Reviewing a nanobody interface on a YolD-like family protein from Bacillus

The one phenylalanine in this site sits on a helix near the end of the target's chain, and it helps form the spot where a tryptophan from the binder settles. The target is a YolD-like family protein from Bacillus, and the sequence shown may be a single domain of it. The binder is a nanobody, numbered here straight along the chain.

Target sequence: MYDSSHKIRGILEDLNKLPKPIVTEDMREQLERSLIYSMQTKEEIDISYYRDGHISNMYINVLHIEPMTKTVYCTDAFGLNTEFKFDELVNIAD
Starting nanobody: EVQLVESGGGLVQAGGSLRLSCAASGSTSGILIMGWYRQAPGKQRVVVASITSGGSTYYSNSVKGRFTISRDNAKNTVYLQMNSLKPEDTAVYYCWLWKLGGDTYWGQGTQVTVSS

Modelled complex:
Amino acid sequence: MYDSSHKIRGILEDLNKLPKPIVTEDMREQLERSLIYSMQTKEEIDISYYRDGHISNMYINVLHIEPMTKTVYCTDAFGLNTEFKFDELVNIAD
Amino acid sequence: EVQLVESGGGLVQAGGSLRLSCAASGSTSGILIMGWYRQAPGKQRVVVASITSGGSTYYSNSVKGRFTISRDNAKNTVYLQMNSLKPEDTAVYYCWLWKLGGDTYWGQGTQVTVSS
């Protein structure tokens, strides 16, 4: 059963969210080249993505880019399938 | 702007072969990936194959071992060699490409019909 602080916790969680970072044209082009590099070489790349107010990192191998839905299909470091909308990607970490 | 023109579609018997071509023209610098999608009657358009500017290929599971994608970068042309064709391969085949920093582009489609 929720207590009287439930609304306050929801407000505090919202205050911890970051706005989506600005991705410059140079950063977008670097991202595109890195995605293609992973597809070509089968090497992992370290990406950053923005989801639900947070920036997270993941190593991925890019399998395919779906142009109709703007979706990057990939595998994670454990070989499990995952996907990102292109608009969720904010940079390539190192 | 980029224009894509497909050719090579037609009617073929099951077990036969066809070769599709797609030529890109216009502002063709910076093409990163070219490929093929297909749309069967009443179904969504789905990936068939793609190829990067460096020659790395991707195939859907339904065409692996039967279809081969290739690319002539000097002509900005992509080819799809379709062997061992089945009636389930009947669809409109669409060429597409992705250009650096830009949008994706689509061709008008070419009909492939495989009869039993």

That phenylalanine is the target's Phe86, and the tryptophan is the binder's Trp98, in the third CDR loop, which also packs on the target's Glu32 and Ile65. Around it, the binder's Leu100 lies against the target's helix at Glu29, Glu32 and Arg33. Its first and second loops cover Ile36, Met39 and Gln40 further along that helix, and Tyr58 rests on His64 of a neighboring strand. Trp96, Thr104 and Trp106 lean on the target's Pro67. Everything here is computed, not measured: the structures are models, and each change in binding reflects how a structure prediction model rates that variant's interface. The starting design is the first incumbent.

One candidate carries the swap Ser56Tyr, in the second CDR loop. In this variant, the binder's hold on the target is predicted to be weaker, and the incumbent stays. Ser56 packs on the target's Gln40 in the incumbent, whereas the model cannot place Tyr56 with confidence. A likely reason is size: a large aromatic ring replaces a very small side chain where the loop already lies close to the helix.

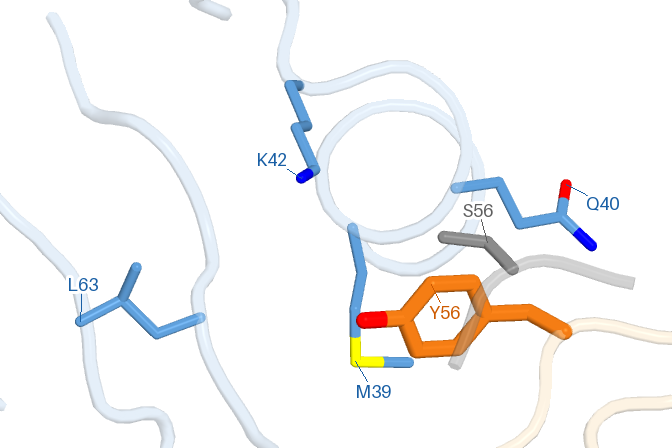
Ser56Tyr, with the old side chain in gray, the new one in orange, and the target's Met39, Gln40, Lys42 and Leu63 in blue. Each close-up shows one of several predicted models, with close polar atoms joined by dashes; the text follows the consensus of the predictions, so the two can differ.

The next candidate pairs Gly54Ala in the second loop with Leu100Tyr in the third. As a result of the pair, affinity toward the target is predicted to be lost, and the incumbent is kept. Gly54 gives a backbone hydrogen bond to the target's Gln40, and Leu100 packs on Glu29, Glu32 and Arg33. Neither replacement settles into a reliable position. Tyrosine is bulkier and more polar than leucine, which may suit that packed spot less well, but the two swaps cannot be separated.

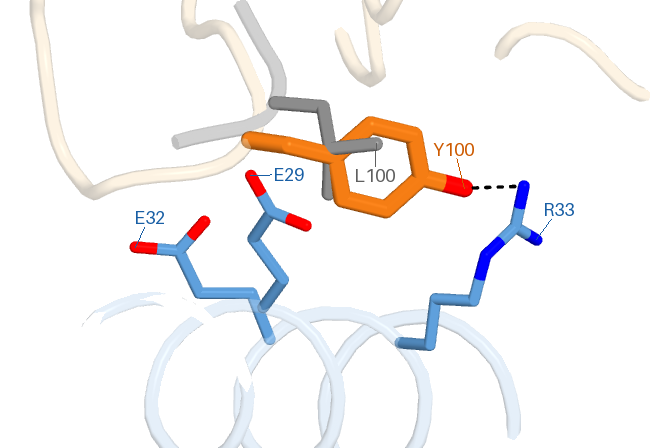
Leu100Tyr beside the target's Glu29, Glu32 and Arg33.

Another candidate brings in two arginines, Ser50Arg in the second loop and Thr104Arg in the third. For this pair, predicted binding to the target is much lower, so the incumbent remains. Ser50 has no steady contact with the target, while Thr104 packs on Pro67. The model is unsure where either arginine goes. Proline offers a charged side chain no partner, which may be part of the cost, though either swap could be responsible.

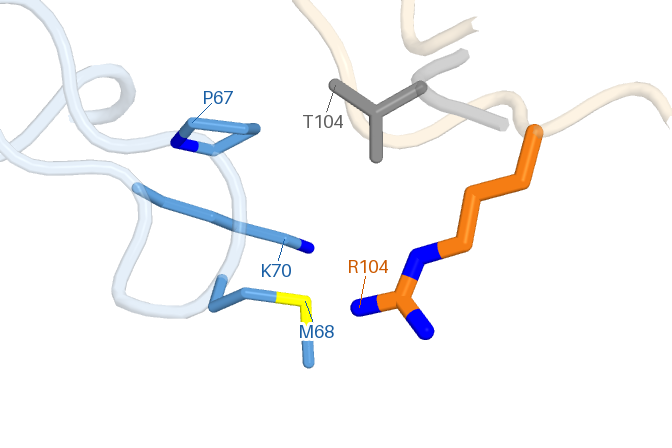
Thr104Arg near the target's Pro67, Met68 and Lys70.

The following candidate combines Thr57Ala+Tyr58Arg, at the far end of the second loop. In this variant, the binder's hold is predicted to be far weaker, and the incumbent is unchanged. Thr57 makes no steady contact, but Tyr58 packs on the target's His64. No dependable placement emerges for either new residue. The probable loss is the aromatic surface that tyrosine offers histidine, which arginine lacks, although Thr57Ala changed at the same time.

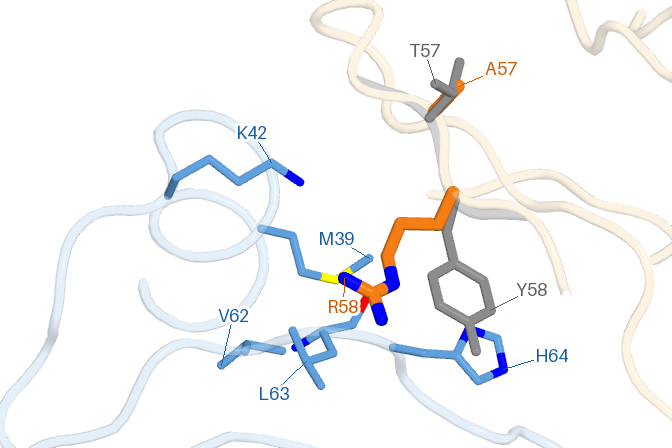
Tyr58Arg+Thr57Ala, laid onto the earlier design's pose, with the target's Met39, Lys42, Val62, Leu63 and His64.

Position 56 comes up again with Ser56Met. As a result of this single swap, affinity is predicted to be lost, and the incumbent holds its place. Met56 still packs on the target's Gln40, as Ser56 does. The losses are elsewhere: the binder's Thr52 no longer packs on Met39, nor Thr104 on Pro67. The longer, greasy side chain may unsettle its surroundings without earning a new contact in return.

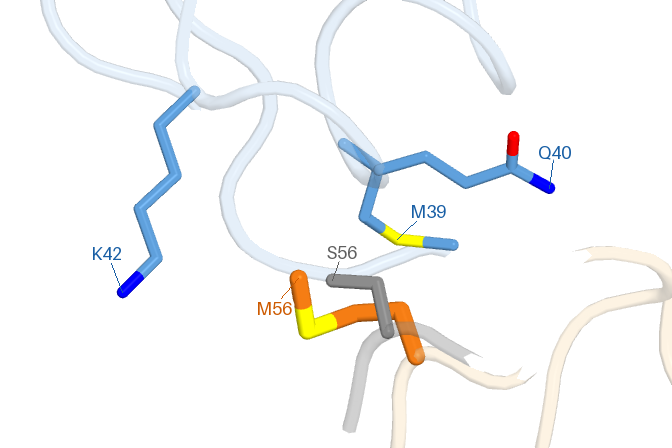
Ser56Met beside the target's Met39, Gln40 and Lys42.

A gentler candidate pairs Leu32Ile in the first loop with Ser53Thr in the second. For this pair, predicted binding is steady, and the incumbent is retained. Ile32 packs on the target's Ile36 just as Leu32 does, and residue 53 only grazes Gln40 before and after. Both swaps keep the character of the side chain, one aliphatic for another and one small hydroxyl for another, which fits the lack of change.

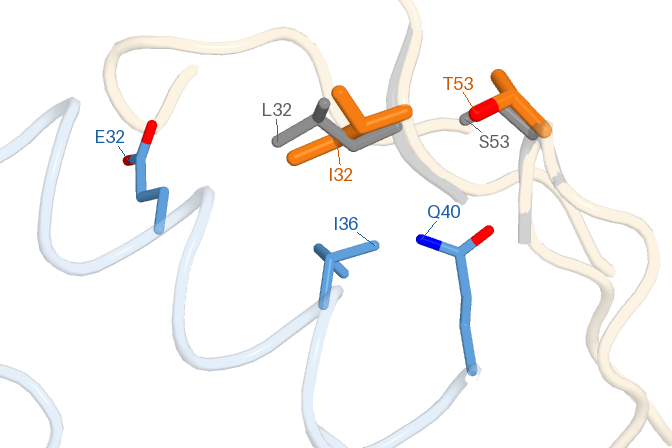
Leu32Ile+Ser53Thr near the target's Glu32, Ile36 and Gln40.

Two neighbors in the third loop change together in Leu100Phe+Gly101Leu. In this variant, the hold on the target is predicted to be weaker, and the incumbent stays in place. Phe100 keeps its packing on the target's Glu29 and Arg33 but gives up Glu32. Leu101 preserves glycine's backbone hydrogen bond to Glu32 and adds packing on Glu25. Thr52, in the second loop, loses Met39. The added bulk may shift the binder slightly, but the pair does not show which swap matters.

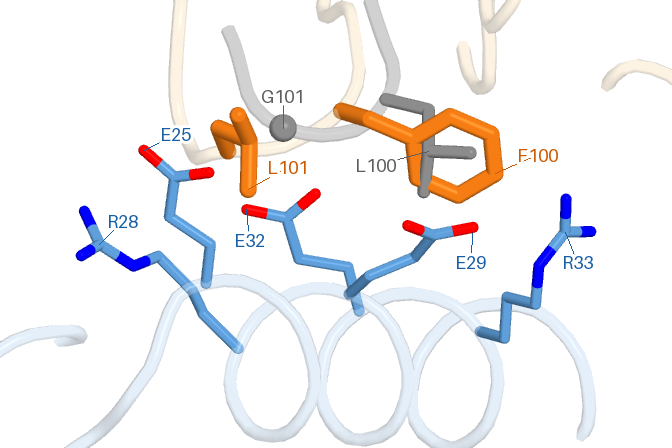
Leu100Phe+Gly101Leu against the target's Glu25, Arg28, Glu29, Glu32 and Arg33.

The second loop takes two swaps in Ser50Val+Ser56Lys. As a result, affinity is predicted to be largely lost, and the incumbent is not replaced. Ser50 has no steady contact to lose, while Ser56 packs on Gln40. Neither Val50 nor Lys56 finds a position the model trusts. Lysine is longer than serine and charged, which may sit poorly there, but valine's share is unknown.

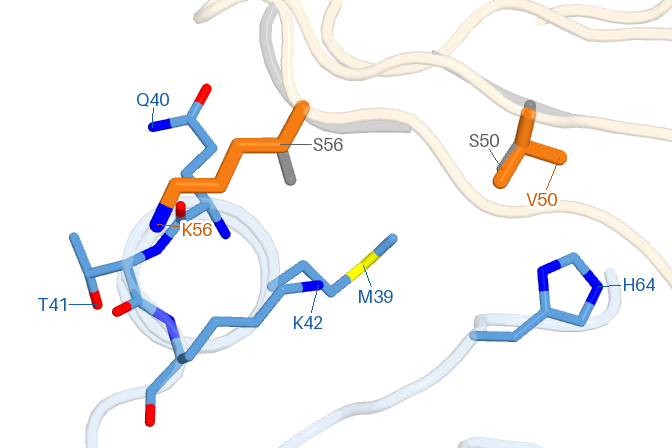
Ser56Lys+Ser50Val, laid onto the earlier design's pose, with the target's Met39, Gln40, Thr41, Lys42 and His64.

A single swap, Gly54Tyr, puts an aromatic ring at the tip of the second loop. For Gly54Tyr, predicted binding is lower, and the incumbent carries on. Tyr54 packs on the target's Ile36 and Gln40, but glycine's backbone hydrogen bond to Gln40 is gone, and Thr52 no longer packs on Met39 or Gln40. The ring probably gains its own contacts at its neighbor's expense.

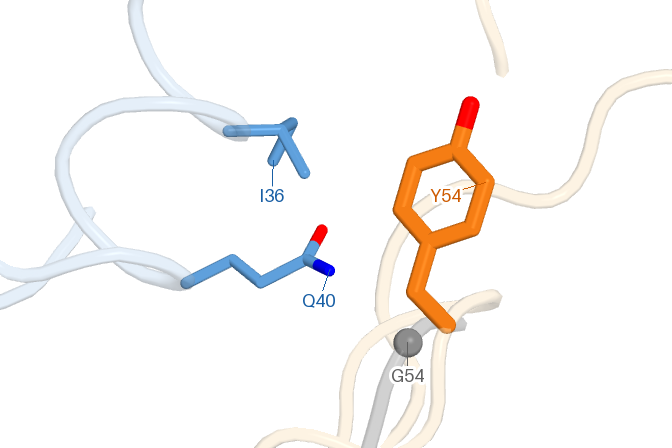
Gly54Tyr beside the target's Ile36 and Gln40.

Trp98Val+Gly101Ile alters the third loop where it meets the phenylalanine. In this variant, the binder's hold is predicted to be far weaker, and the incumbent stands. Trp98 packs on the target's Glu32, Ile65 and Phe86, and Gly101 gives a backbone hydrogen bond to Glu32. Neither new residue is placed reliably. Valine is much smaller than tryptophan and has no ring, so it probably leaves much of that surface uncovered, though Gly101Ile may also contribute.

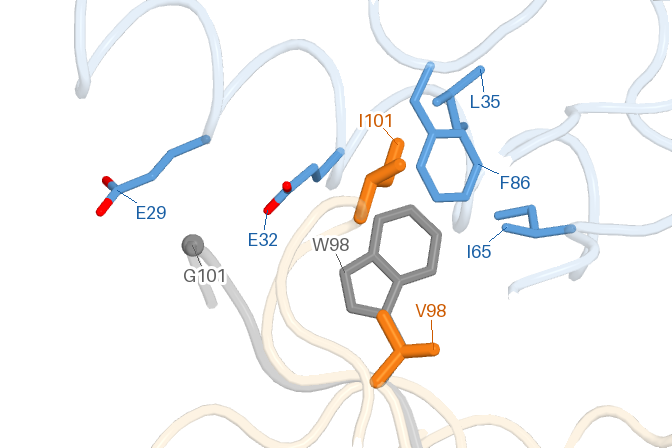
Trp98Val+Gly101Ile near the target's Glu29, Glu32, Leu35, Ile65 and Phe86.

The first loop takes a charge in Gly30Glu. As a result of this swap, affinity toward the target is predicted to be gained, and this candidate becomes the incumbent. Gly30 has no steady contact, whereas Glu30 forms a salt bridge with the target's Arg33. Opposite charges meeting is the natural explanation. It appears to outweigh the loss of Thr104's packing on Pro67.

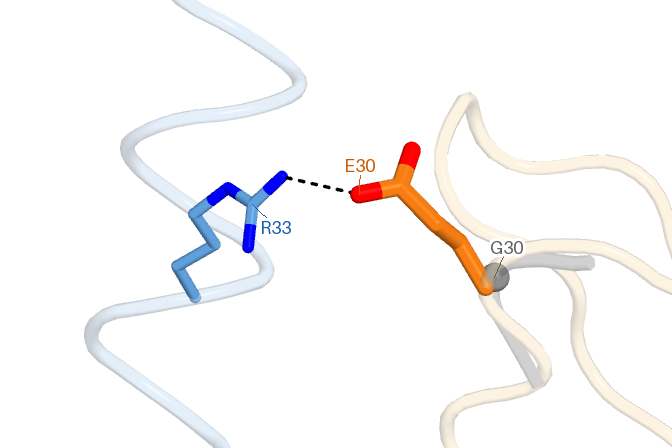
Gly30Glu facing the target's Arg33.

On that new background, Gly54Ser makes a small change in the second loop. For Gly54Ser, predicted binding is lower, and the Glu30 design remains the incumbent. Ser54 replaces glycine's backbone hydrogen bond to Gln40 with another hydrogen bond to the same residue, and also packs on it. On contacts alone this looks like a fair exchange, so they do not explain the result.

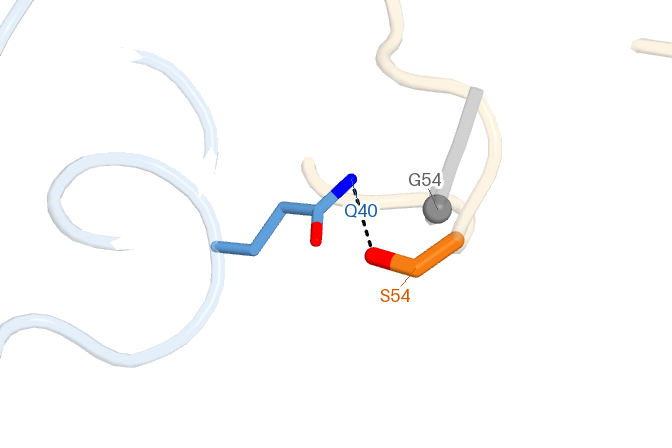
Gly54Ser beside the target's Gln40.

Ser53Asn+Gly54Leu changes two adjacent residues in the same loop. In this variant, the hold on the target is predicted to be stronger, and it becomes the incumbent. Leu54 gives up the backbone hydrogen bond but packs on the target's Ile36 and Gln40, while Asn53 barely grazes Ile36. Thr52 trades its contacts with Gln40 for packing on Ile36, Ser56 now hydrogen-bonds to Gln40, and Leu32 also reaches Glu32. An aliphatic side chain near Ile36 is a plausible source of the gain, but the pair leaves this unproven.

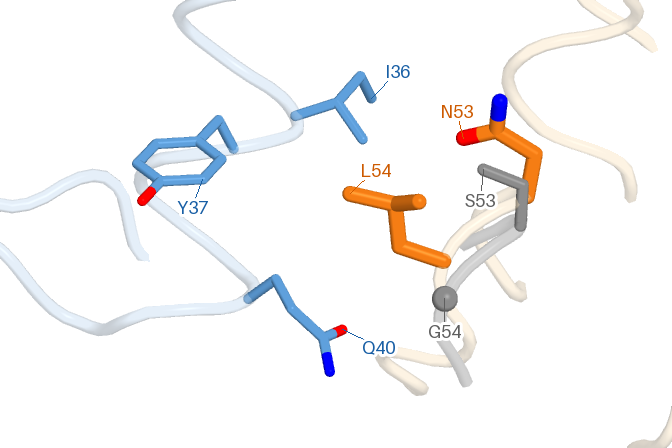
Gly54Leu+Ser53Asn near the target's Ile36, Tyr37 and Gln40.

In the third loop, Lys99Leu joins Thr104Ile. As a result of the pair, affinity is predicted to be gained, and the incumbent changes again. Residue 99 only skims Glu32 in either form. Thr104 barely meets Pro67, while Ile104 packs on both Pro67 and Lys70. Trp98 trades packing on Glu32 for Lys70, and Trp106 picks up Pro67. Isoleucine's larger apolar surface probably helps, though Lys99Leu cannot be ruled out.

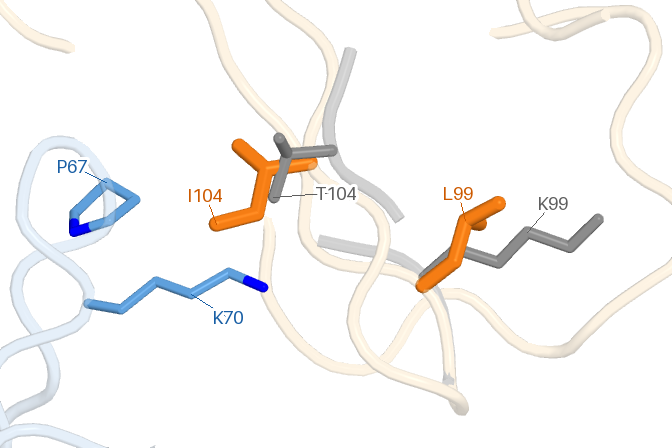
Thr104Ile+Lys99Leu near the target's Pro67 and Lys70.

Leu32Met+Ile104Ala revisits two positions that now pack well. For this pair, predicted binding is lower, and the incumbent is kept. Met32 holds Ile36 but loses Glu32, and Ala104 hardly meets Pro67, where Ile104 packs on it and on Lys70. Trp98 loses a hydrogen bond to Glu32 and Trp106 its packing on Pro67, while Leu100 gains Glu32. Alanine is probably too small to fill isoleucine's place, but both swaps may matter.

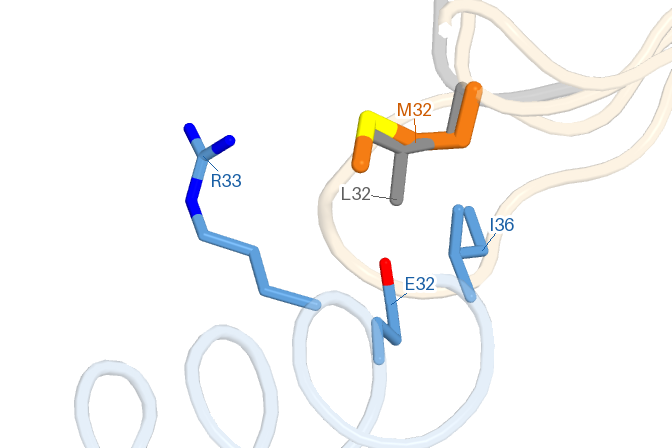
Leu32Met beside the target's Glu32, Arg33 and Ile36.

Ser50His is a single swap at the base of the second loop. In this variant, the binder's hold is predicted to be stronger, and it becomes the incumbent. Ser50 has no steady contact, whereas His50 packs on the target's His64 and its side chain hydrogen-bonds to the backbone of Ile65. Val47 gains Glu66, while Tyr37 gives up that residue and Ile33 gives up Ile65. A ring that can both stack and hydrogen-bond probably repays those losses.

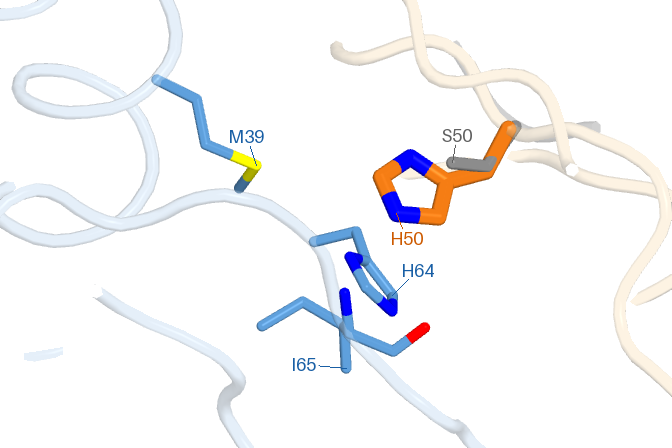
Ser50His near the target's Met39, His64 and Ile65.

This incumbent is the best design overall, carrying Gly30Glu, Ser50His, Ser53Asn, Gly54Leu, Lys99Leu and Thr104Ile. Its predicted binding is far stronger than that of the starting design, and the model is confident of the interface.

Best design: EVQLVESGGGLVQAGGSLRLSCAASGSTSEILIMGWYRQAPGKQRVVVAHITNLGSTYYSNSVKGRFTISRDNAKNTVYLQMNSLKPEDTAVYYCWLWLLGGDIYWGQGTQVTVSS

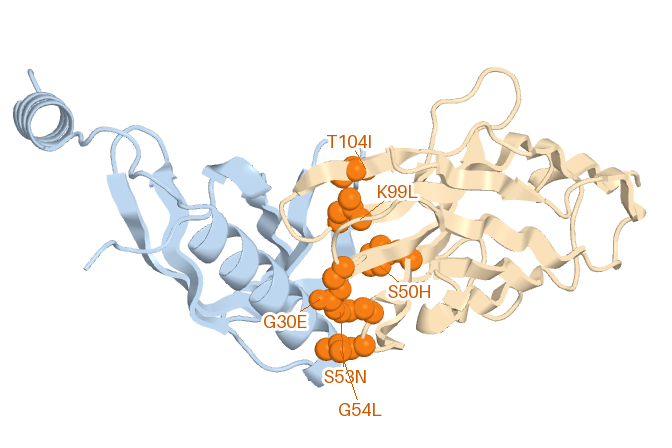
The whole complex, with the target in pale blue, the binder in pale orange, and the side chains that differ from the start as orange spheres.

For the next binder, the predictions favor a broad apolar core with a few well-placed polar contacts. Keep tryptophan at 98 against Ile65, Lys70 and Phe86; its only replacement, valine, came with a second swap and a large predicted loss. Keep leucine at 100, since tyrosine and phenylalanine both appeared in weaker pairs. At 104, isoleucine suits Pro67 and Lys70, while arginine and alanine belonged to losing pairs. At 32, an aliphatic side chain serves Ile36, with leucine or isoleucine predicted about equal.

In the second loop, leucine at 54 looks best, in company with Asn53, while serine and tyrosine alone were predicted weaker. Position 56 favors serine over anything larger tried there. Tyrosine at 58 should stay on His64. Histidine at 50 and glutamate at 30 have the clearest support, because each was predicted to help as a single swap.

Be wary of positive charge: every candidate that added arginine or lysine was predicted far weaker, though always alongside another swap. Negative charge opposite Arg33 is the better-supported choice. Above all, judge a new contact by what its neighbors give up for it.